Designing a minibinder for a cyclin-like domain-containing protein from Solanoideae

This site on a cyclin-like domain-containing protein from Solanoideae poses a problem of mixed chemistry. Greasy methionine, leucine and tryptophan side chains lie beside charged and polar ones, so a binder must cover the former while leaving the latter access to water or a partner. The structures and binding effects described here are a computer model's presumably sensible estimates, and none has been measured.

Target sequence: MESSEYLTEEEDEEMQQENGVNDDDDDDNNSNDDDIQILISREITDVRLNDQEVEELVNDNWNQEIRTHAIRYISRTGRQFRMSRRTIYRAAMYVDRFLAQMRLENGMLWAVRLLAVTCLALSAKMNDNIDDVPSLSEYPLGPYEINVNHITRMERLVLDQFSWNMNCVTPFDFGNFFVSRFCRDVTRLHITRITTARIIMIALRDLCLMNHRPSVIAAAATLLAVNRDFTIQELVMEINDLPINGFLQMDHNFDLAVTCLSLSAKMNENIDDVPPYPVGAYNINVNAIRRMEILVFC

Starting binder sequence: SDQEIIDTILRLQLRLLRRKLRYLQRLQDAGDDSPAQRREIRRVLREIYSVVYHIVLNNYGDEDLGREIAEEVVRALQ

Predicted complex (target, then binder):
């Protein structure tokens, strides 16, 4: 059992409090609006798990175990190398895309590690600063007899499977757009941005959440970063009043509501990892989600 | 082992290539038979040849057998 990969959070603490005064420029809204439409067009066409693919992966305990081990490795190792949350998230997206089309054999844990390290290495190479990218020999491989040649071969396989399209849209591409629109207190923009980023990383732990578009995940995380004390009625009203209907399609309201409830439940399961909320406690529970599912939200 | 890991990667690569080939052949059967499409089919078949050759070489160390089996596999897929 490889449970020893649970690690310290010291690097996460360094990202908690920054004063980002330059991020408050309202003149960017019009440019962001045009850029957001481009990103929304791209995310619609990006290869992503469809409902059938998610159902197949969720119904197979081995695929869920594979993903859990891969995400833990990617998160731990990415933080150890001080990689950005975007790089870590993108590596996890590569794992999901690979598993949607290619199944790993039951019990082949070395293959899980090989896939995880390969996806992390490829994601790291997509960064602008190539000098900060670890060499393949620096990645920890655990007890497995994996070498650089194996990783290089697996990199080519993953690249070929993705037709070399490695630039996928992530929820982090939408962070400034939603934060600037949902956070009404200008003095809280920086902490809201940090909180949103941490909530997006919590969403990564739930394969069912990965079925949603990156824009919807980002919007849900931002809404929860601003206020977590929603009743079901308040959530529905808040979603219907959001100043984003011109940028997301009208059918997004149901998807956003389901995503908010699912993400809130995931946050409650991982309460120790959730950023502290300045006022109030988390008040959304499993019964609220179950009731919404029964009533067929609308 | 090194041999087992390489074998697994090569077999995953072969599965990907065969999926690409089946897709291209379905397009051809539906009437999409341009010179560009024919070139892509030939490219994929050459890659299948190479992967099968290396699977045999990795498992048996026999170059003649690798060529023989790779030729037979490509012929059967055409």
């Amino acid at each position: 059992m490889e449970s020893s990969e649970y690690l310290t959070e010291e690097e996460d603490e360094e990202m908690q409090q920054e004063n980002g005064v330059n991020d408050d420029d309202d003149d960017d809204n019009n440019s962001n609006d045009d850029d957001i439409q481009i990103l929304i067009s791209r995310e619609i066409t990006d290869v992503r798990l469809n409902d059938q693919e998610v159902e197949e992966l969720v119904n197979d305990n081995w695929n869920q175990e594979i993903r859990t081990h891969a995400i833990r490795y990617i998160s731990r190792t990415g933080r150890q190398f001080r990689m950005s949350r975007r790089t870590i998230y993108r590596a996890a997206m590569y794992v999901d895309r690979f598993l949607a089309q290619m199944r790993l054999e039951n019990g082949m844990l070395w293959a899980v590690r090989l896939l995880a390290v390969t996806c992390l290495a490829l994601s790291a190479k997509m960064n602008d600063n190539i000098d900060d990218v670890p060499s393949l020999s620096e990645y920890p491989l655990g007890p497995y007899e994996i070498n650089v040649n194996h990783i290089t071969r697996m990199e080519r396989l993953v690249l070929d499977q993705f037709s070399w399209n490695m630039n996928c849209v992530t929820p982090f591409d939408f962070g400034n757009f939603f934060v600037s629109r949902f956070c009404r207190d200008v003095t809280r923009l920086h902490i809201t941005r940090i909180t949103t980023a941490r909530i997006i990383m919590i969403a990564l732990r739930d394969l069912c959440l990965m079925n949603h578009r990156p824009s919807v995940i980002a919007a849900a995380a931002t809404l929860l970063a601003v206020n977590r004390d929603f009743t079901i009625q308040e959530l529905v009203m808040e979603i219907n009043d959001l100043p984003i209907n011109g940028f997301l399609q009208m059918d997004h309201n149901f998807d956003l509501a389901v995503t908010c409830l699912s993400l809130s439940a995931k946050m409650n399961e991982n309460i120790d990892d959730v950023p502290p909320y300045p006022v109030g406690a988390y008040n959304i529970n499993v019964n609220a989600i179950r009731r919404m599912e029964i009533l067929v939200f609308c | 082992s090194d041999q087992e890991i390489i074998d697994t990667i090569l077999r995953l690569q072969l599965r990907l290539l065969r999926r690409k080939l089946r897709y291209l052949q379905r397009l051809q059967d539906a009437g999409d038979d341009s010179p560009a499409q024919r070139r892509e089919i030939r490219r994929v078949l050459r890659e299948i040849y190479s992967v099968v050759y290396h699977i045999v070489l990795n498992n048996y160390g026999d170059e003649d057998l690798g060529r023989e089996i790779a030729e037979e596999v490509v012929r059967a897929l055409q």

The binder has 78 residues, and all target residues named here carry higher numbers. Initially its first helix lies across the site, from target His150 and Trp110 to Met102 and Gln161. Each step alters the current lead, the best design so far.

1. What follows from changing binder Asp2 to Arg and Arg15 to Trp, both in the first helix? Prediction: The variant is a far poorer predicted binder and is dropped. In the lead, Asp2 hydrogen-bonds to target His150 and Arg15 rests against Met102. The variant cannot be placed reliably, so its contacts are unknown, and neither substitution can be blamed alone.

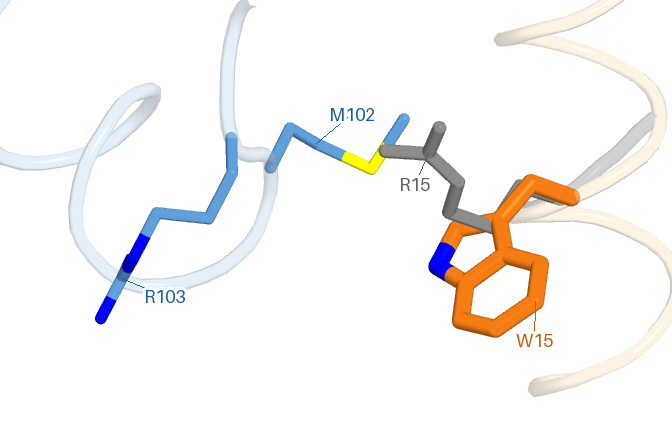
Arg15 to Trp is overlaid on the earlier pose, with the old side chain gray, the new one orange, and target Met102 and Arg103 blue. Each close-up shows one of several predicted models, with close polar atoms joined by dashes; the discussion ignores those that don't recur across predictions.

2. How does Ser1 to Lys, at the binder's amino terminus, fare? Prediction: Predicted binding is about the same, and Ser1 stays. Serine only grazes target Glu145, whereas lysine lies against it. The charges are complementary, but water may screen their attraction at a chain end.

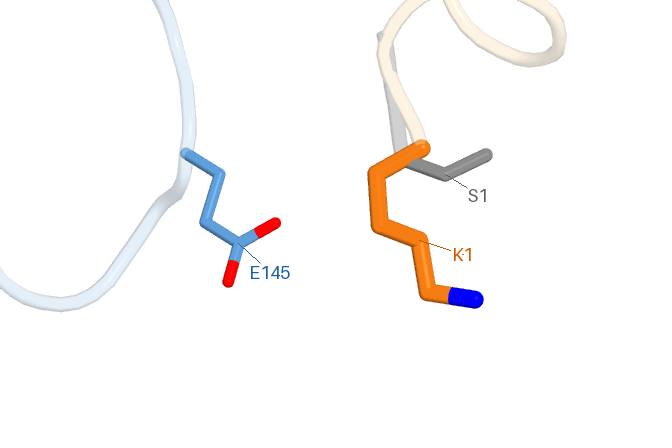
Ser1 to Lys is shown beside target Glu145.

3. What happens when Leu10 to Ala accompanies Leu16 to Glu in the first helix? Prediction: Together they make a poorer predicted binder, so the lead stands. Position 10 loses a faint contact with target Arg153, and position 16 keeps Gln161 but loses Asp160. The binder shifts, bringing its Glu47 into a salt bridge with target Arg156 but also near the like-charged Asp160. Glu16 may suit this acidic neighbourhood badly, though its effect is not isolated.

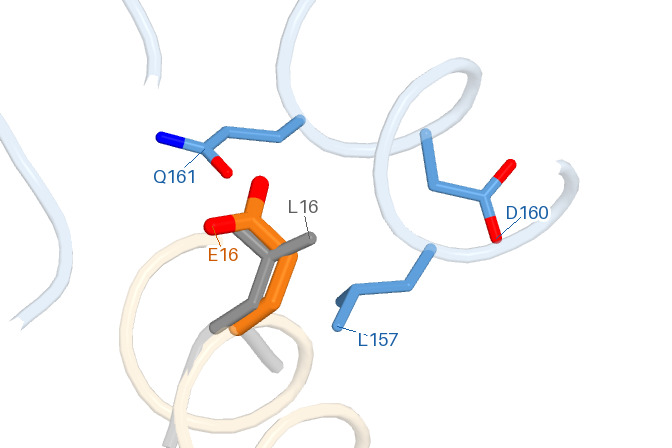
Leu16 to Glu is shown with target Leu157, Asp160 and Gln161.

4. What does lengthening binder Asp2 to Glu do? Prediction: It yields a poorer predicted binder, and Asp2 is retained. Glutamate keeps the hydrogen bond to target His150, presses against that residue and also bonds to Asn147. These added contacts do not explain the decline.

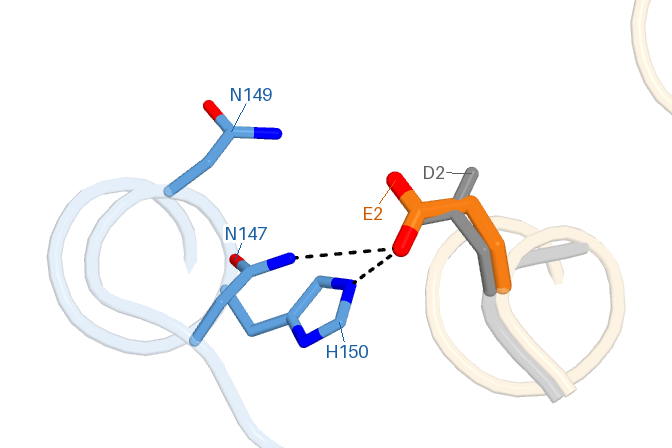
Asp2 to Glu is shown near target Asn147, Asn149 and His150, with the old binder overlaid on the new pose.

5. What is the effect of Thr8 to Phe in the first helix? Prediction: The variant is a comparable predicted binder and is not adopted. Threonine touches target Trp110, while phenylalanine also reaches Leu104, Met108 and Ala111. Binder Leu12 gains target Phe98 and Met154, and Leu16 trades Asp160 for Met102. Broader nonpolar contact brings no evident benefit here.

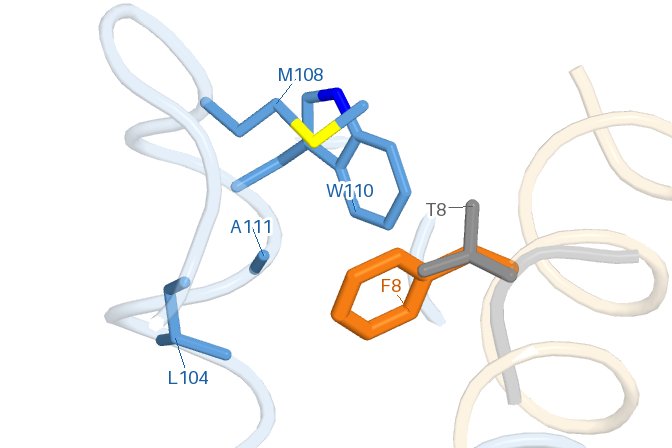
Thr8 to Phe is shown among target Leu104, Met108, Trp110 and Ala111.

6. How does the design respond to Ile9 to Asn, one residue along? Prediction: It becomes a much poorer predicted binder, so Ile9 stays. Isoleucine nestles against target Leu114, His150 and Arg153, while the variant has no dependable placement. Burying an amide there probably costs hydrogen bonds to water that the site cannot replace.

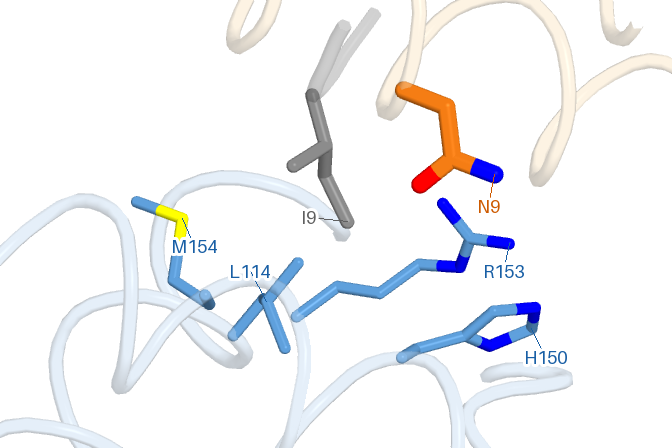
Ile9 to Asn is overlaid on the earlier pose, among target Leu114, His150, Arg153 and Met154.

7. What comes of pairing Ile9 to Asp with Arg19 to Ile, farther down the helix? Prediction: A far poorer predicted binder results, and both are discarded. The substitutions remove Ile9's nonpolar side chain and the Arg19 group that hydrogen-bonds to the backbone of target Gln101. No trustworthy pose emerges. Given step 6, a charge at position 9 could be reason enough, although Ile19 may contribute.

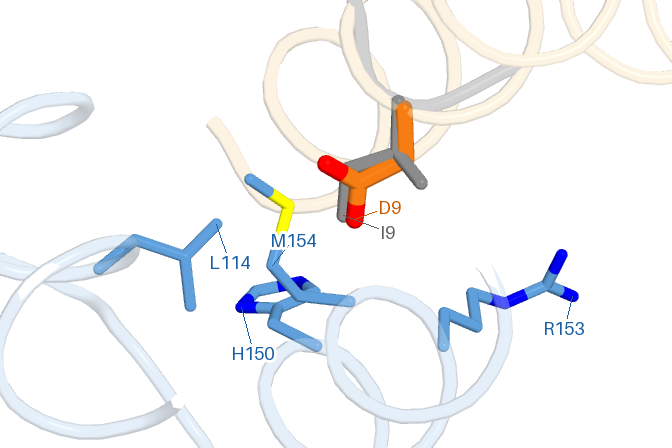
Ile9 to Asp is overlaid on the earlier pose, beside target Leu114, His150, Arg153 and Met154.

8. How do Ile6 to Val and Leu12 to Met fare together in the first helix? Prediction: They give a better predicted binder, which becomes the current lead. Val6 preserves the contact with target Arg153. Met12 keeps leucine's contacts with Met102 and Leu157 and adds Met154. Its flexible, unbranched chain may fit this greasy patch more closely, but neither substitution is tested alone.

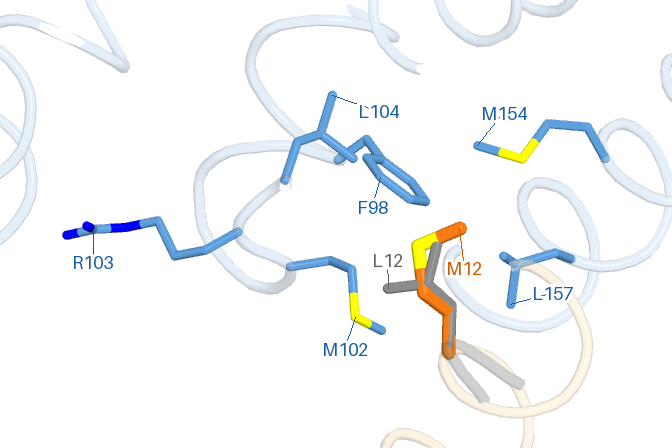
Leu12 to Met is shown with target residues including Phe98, Met102, Met154 and Leu157.

9. What do Ser1 to Ala and Asp2 to Ser do at the binder's tip? Prediction: The pair makes a poorer predicted binder and is set aside. Position 1 still skims target Glu145, and Ser2 still hydrogen-bonds to His150, so the contacts offer no clear cause. Alongside step 4, this suggests that aspartate's combination of length and charge matters.

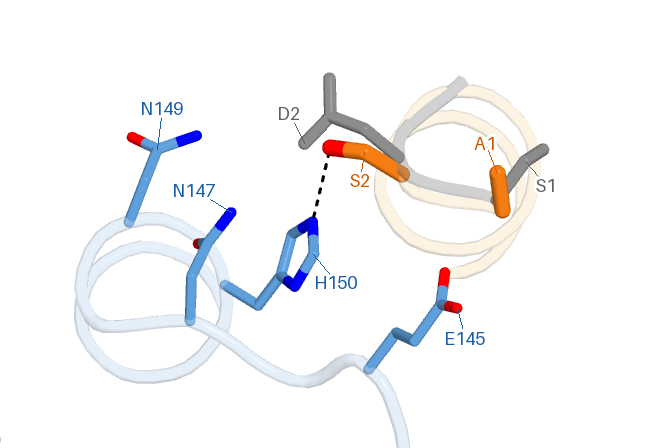
Ser1 to Ala and Asp2 to Ser are shown with target Glu145, Asn147, Asn149 and His150.

10. What about binder Ser1 to Gly by itself? Prediction: This is neither a better nor a poorer predicted binder, and the lead is unchanged. Glycine, like serine, hardly meets target Glu145, which fits a terminal side chain that contributes little.

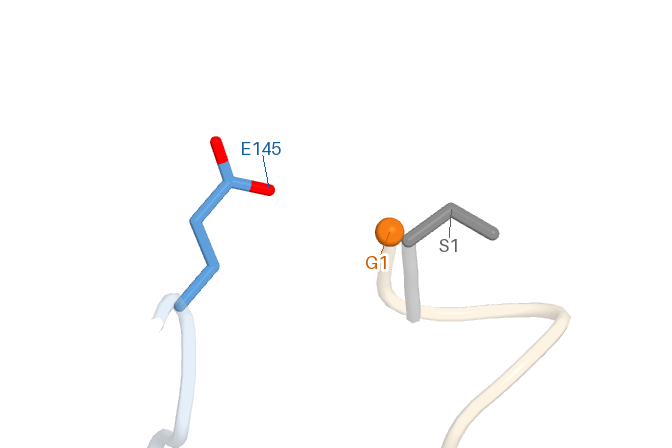
Ser1 to Gly is shown near target Glu145.

11. How does Thr8 to Leu in the first helix turn out? Prediction: Leucine gives a poorer predicted binder, so Thr8 remains. Either residue lies against target Trp110, and binder Ile5 gains contact with Ile146. The contacts leave the loss unexplained, and bulk alone is an unlikely cause because phenylalanine is tolerated in step 5.

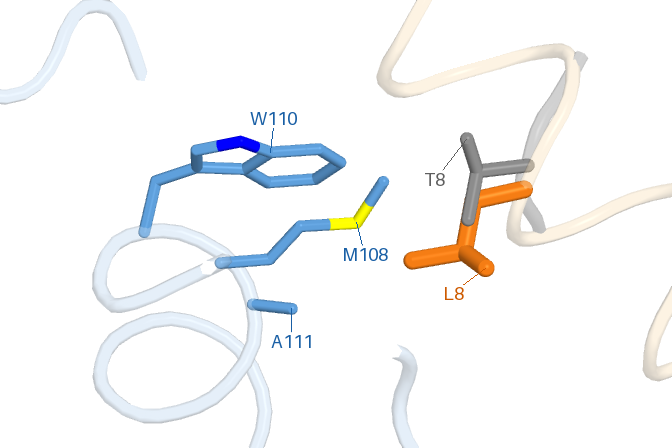
Thr8 to Leu is shown with target Met108, Trp110 and Ala111.

12. What follows from Arg15 to Gln with Arg19 to Ile, midway along the first helix? Prediction: The outcome is a poorer predicted binder, and both arginines stay. Gln15 still meets target Met102, which binder Leu16 now touches too. Ile19 cannot form arginine's hydrogen bond to the Gln101 backbone and finds no lasting partner. That loss is a plausible cause, though position 15 may share responsibility.

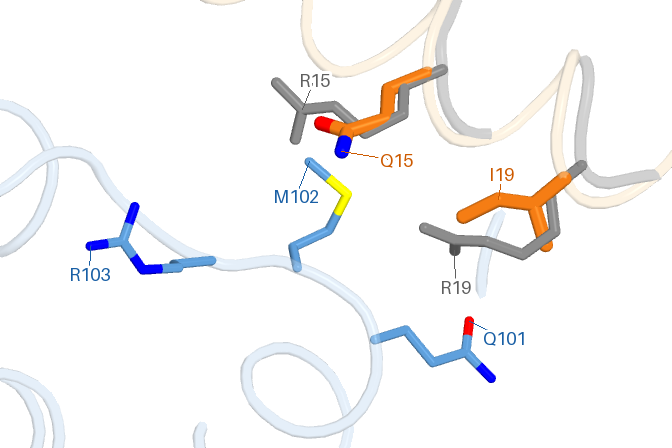
Arg15 to Gln and Arg19 to Ile are shown with target Gln101, Met102 and Arg103.

13. What happens with Ile5 to Gly and Leu16 to Ala, three helical turns apart? Prediction: The design is a much poorer predicted binder and is not kept. Ile5's packing against target Trp110 and His150 dwindles to a light touch. Where Leu16 rests on Asp160 and Gln161, alanine merely brushes Met102, Leu157 and Gln161. The binder moves, its Asp2 gaining hydrogen bonds to Asn147 and His150 and its Ile9 reaching Trp110. Lost packing probably outweighs these gains, and glycine may also loosen the helix.

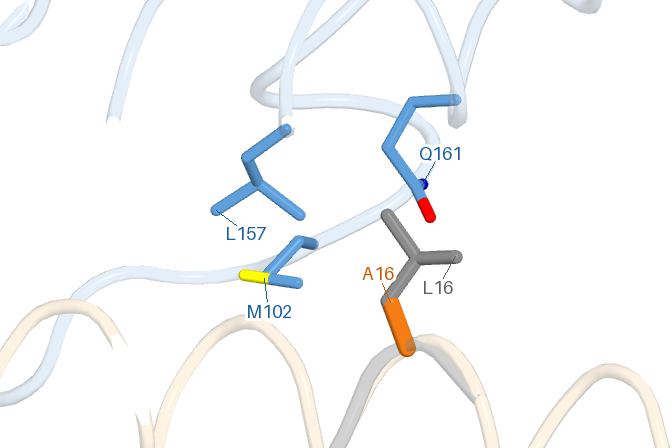
Leu16 to Ala is shown near target Met102, Leu157 and Gln161, with the old binder overlaid on the new pose.

14. What is the effect of Ala30 to Ser, at the far end of the first helix? Prediction: The variant is a far better predicted binder and takes over as the current lead. Neither residue makes sustained contact with the target. Elsewhere, binder Glu4 now lies against target Trp110, Glu47 touches and hydrogen-bonds to Ser163, and Ile9 loses His150. Serine may subtly alter how the helices sit, but no direct contact explains the gain.

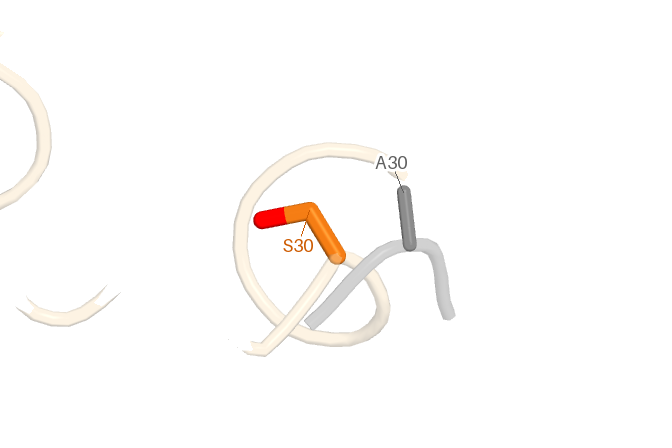
Ala30 to Ser is shown, with no target residue near enough to draw.

15. How does Arg11 to Val in the first helix fare? Prediction: Predicted binding is essentially unchanged, and Arg11 stays. Neither side chain consistently engages the target, which probably explains why the charge is dispensable.

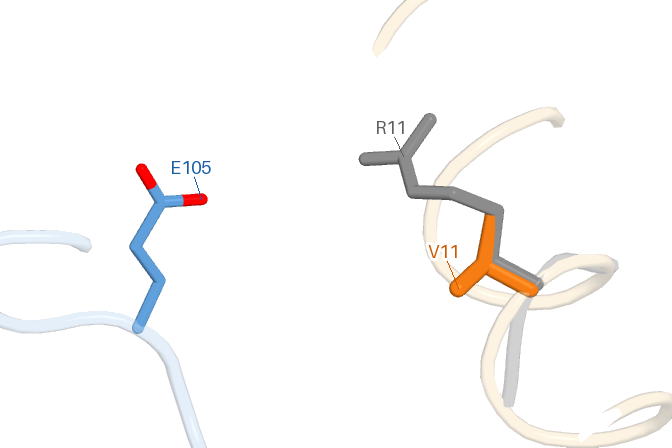
Arg11 to Val is shown with target Glu105.

16. What comes of Ile5 to Ser with Met12 to Tyr, on the helix's binding face? Prediction: They produce a far poorer predicted binder, and the lead holds. Ile5 otherwise covers target Trp110 and His150, and Met12 contacts Met102, Met154 and Leu157. The variant's position is too uncertain to assign contacts. Serine may be too small and polar, tyrosine too bulky, or both.

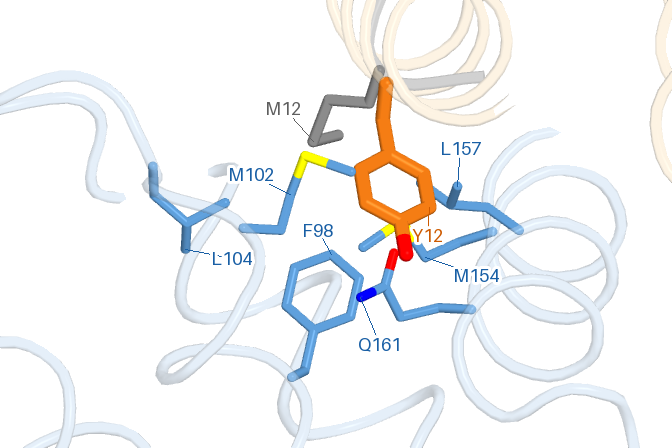
Met12 to Tyr is overlaid on the earlier pose, among target residues including Phe98, Met102, Met154 and Leu157.

The best design overall comes from step 14 and carries Ile6 to Val, Leu12 to Met and Ala30 to Ser. It is a far better predicted binder than the start, with a confidently modelled interface.

Final binder sequence: SDQEIVDTILRMQLRLLRRKLRYLQRLQDSGDDSPAQRREIRRVLREIYSVVYHIVLNNYGDEDLGREIAEEVVRALQ

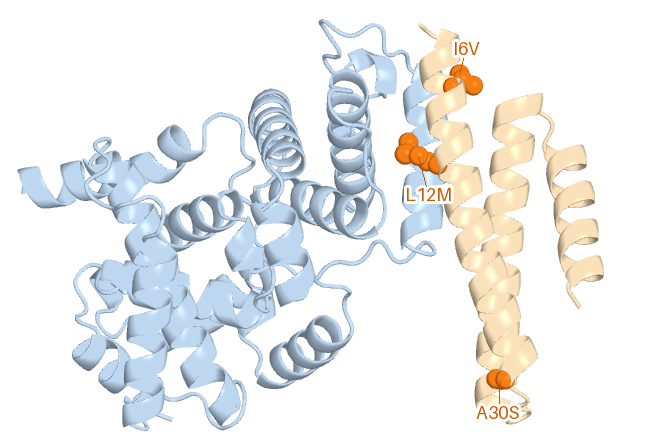
The final complex is shown with the target pale blue, the binder pale orange and the side chains that differ from the start as orange spheres.

For this target, the predictions favor a helix with a nonpolar stripe: binder Ile5 against target Trp110 and His150, Ile9 against Leu114, Arg153 and Met154, Met12 among Met102, Met154 and Leu157, and Leu16 over Asp160 and Gln161, with Val6 and Thr8 alongside. Polar groups flank the stripe, with Asp2 bonding to target His150 and Arg19 to Gln161 and the Gln101 backbone. In the second helix, which no substitution probes, Glu47, Ser50, His54 and Asn58 form modelled hydrogen bonds along the target stretch from Arg153 to Trp164. Ser30 is favored despite lying outside the interface, while positions 1 and 11 appear tolerant.

The predictions disfavor a polar or charged residue at binder position 9, leucine at 8 and replacement of Asp2. On the less direct evidence of paired substitutions, they also argue against shrinking Ile5 or Leu16, placing an acid at 16 or tyrosine at 12, and giving up Arg19.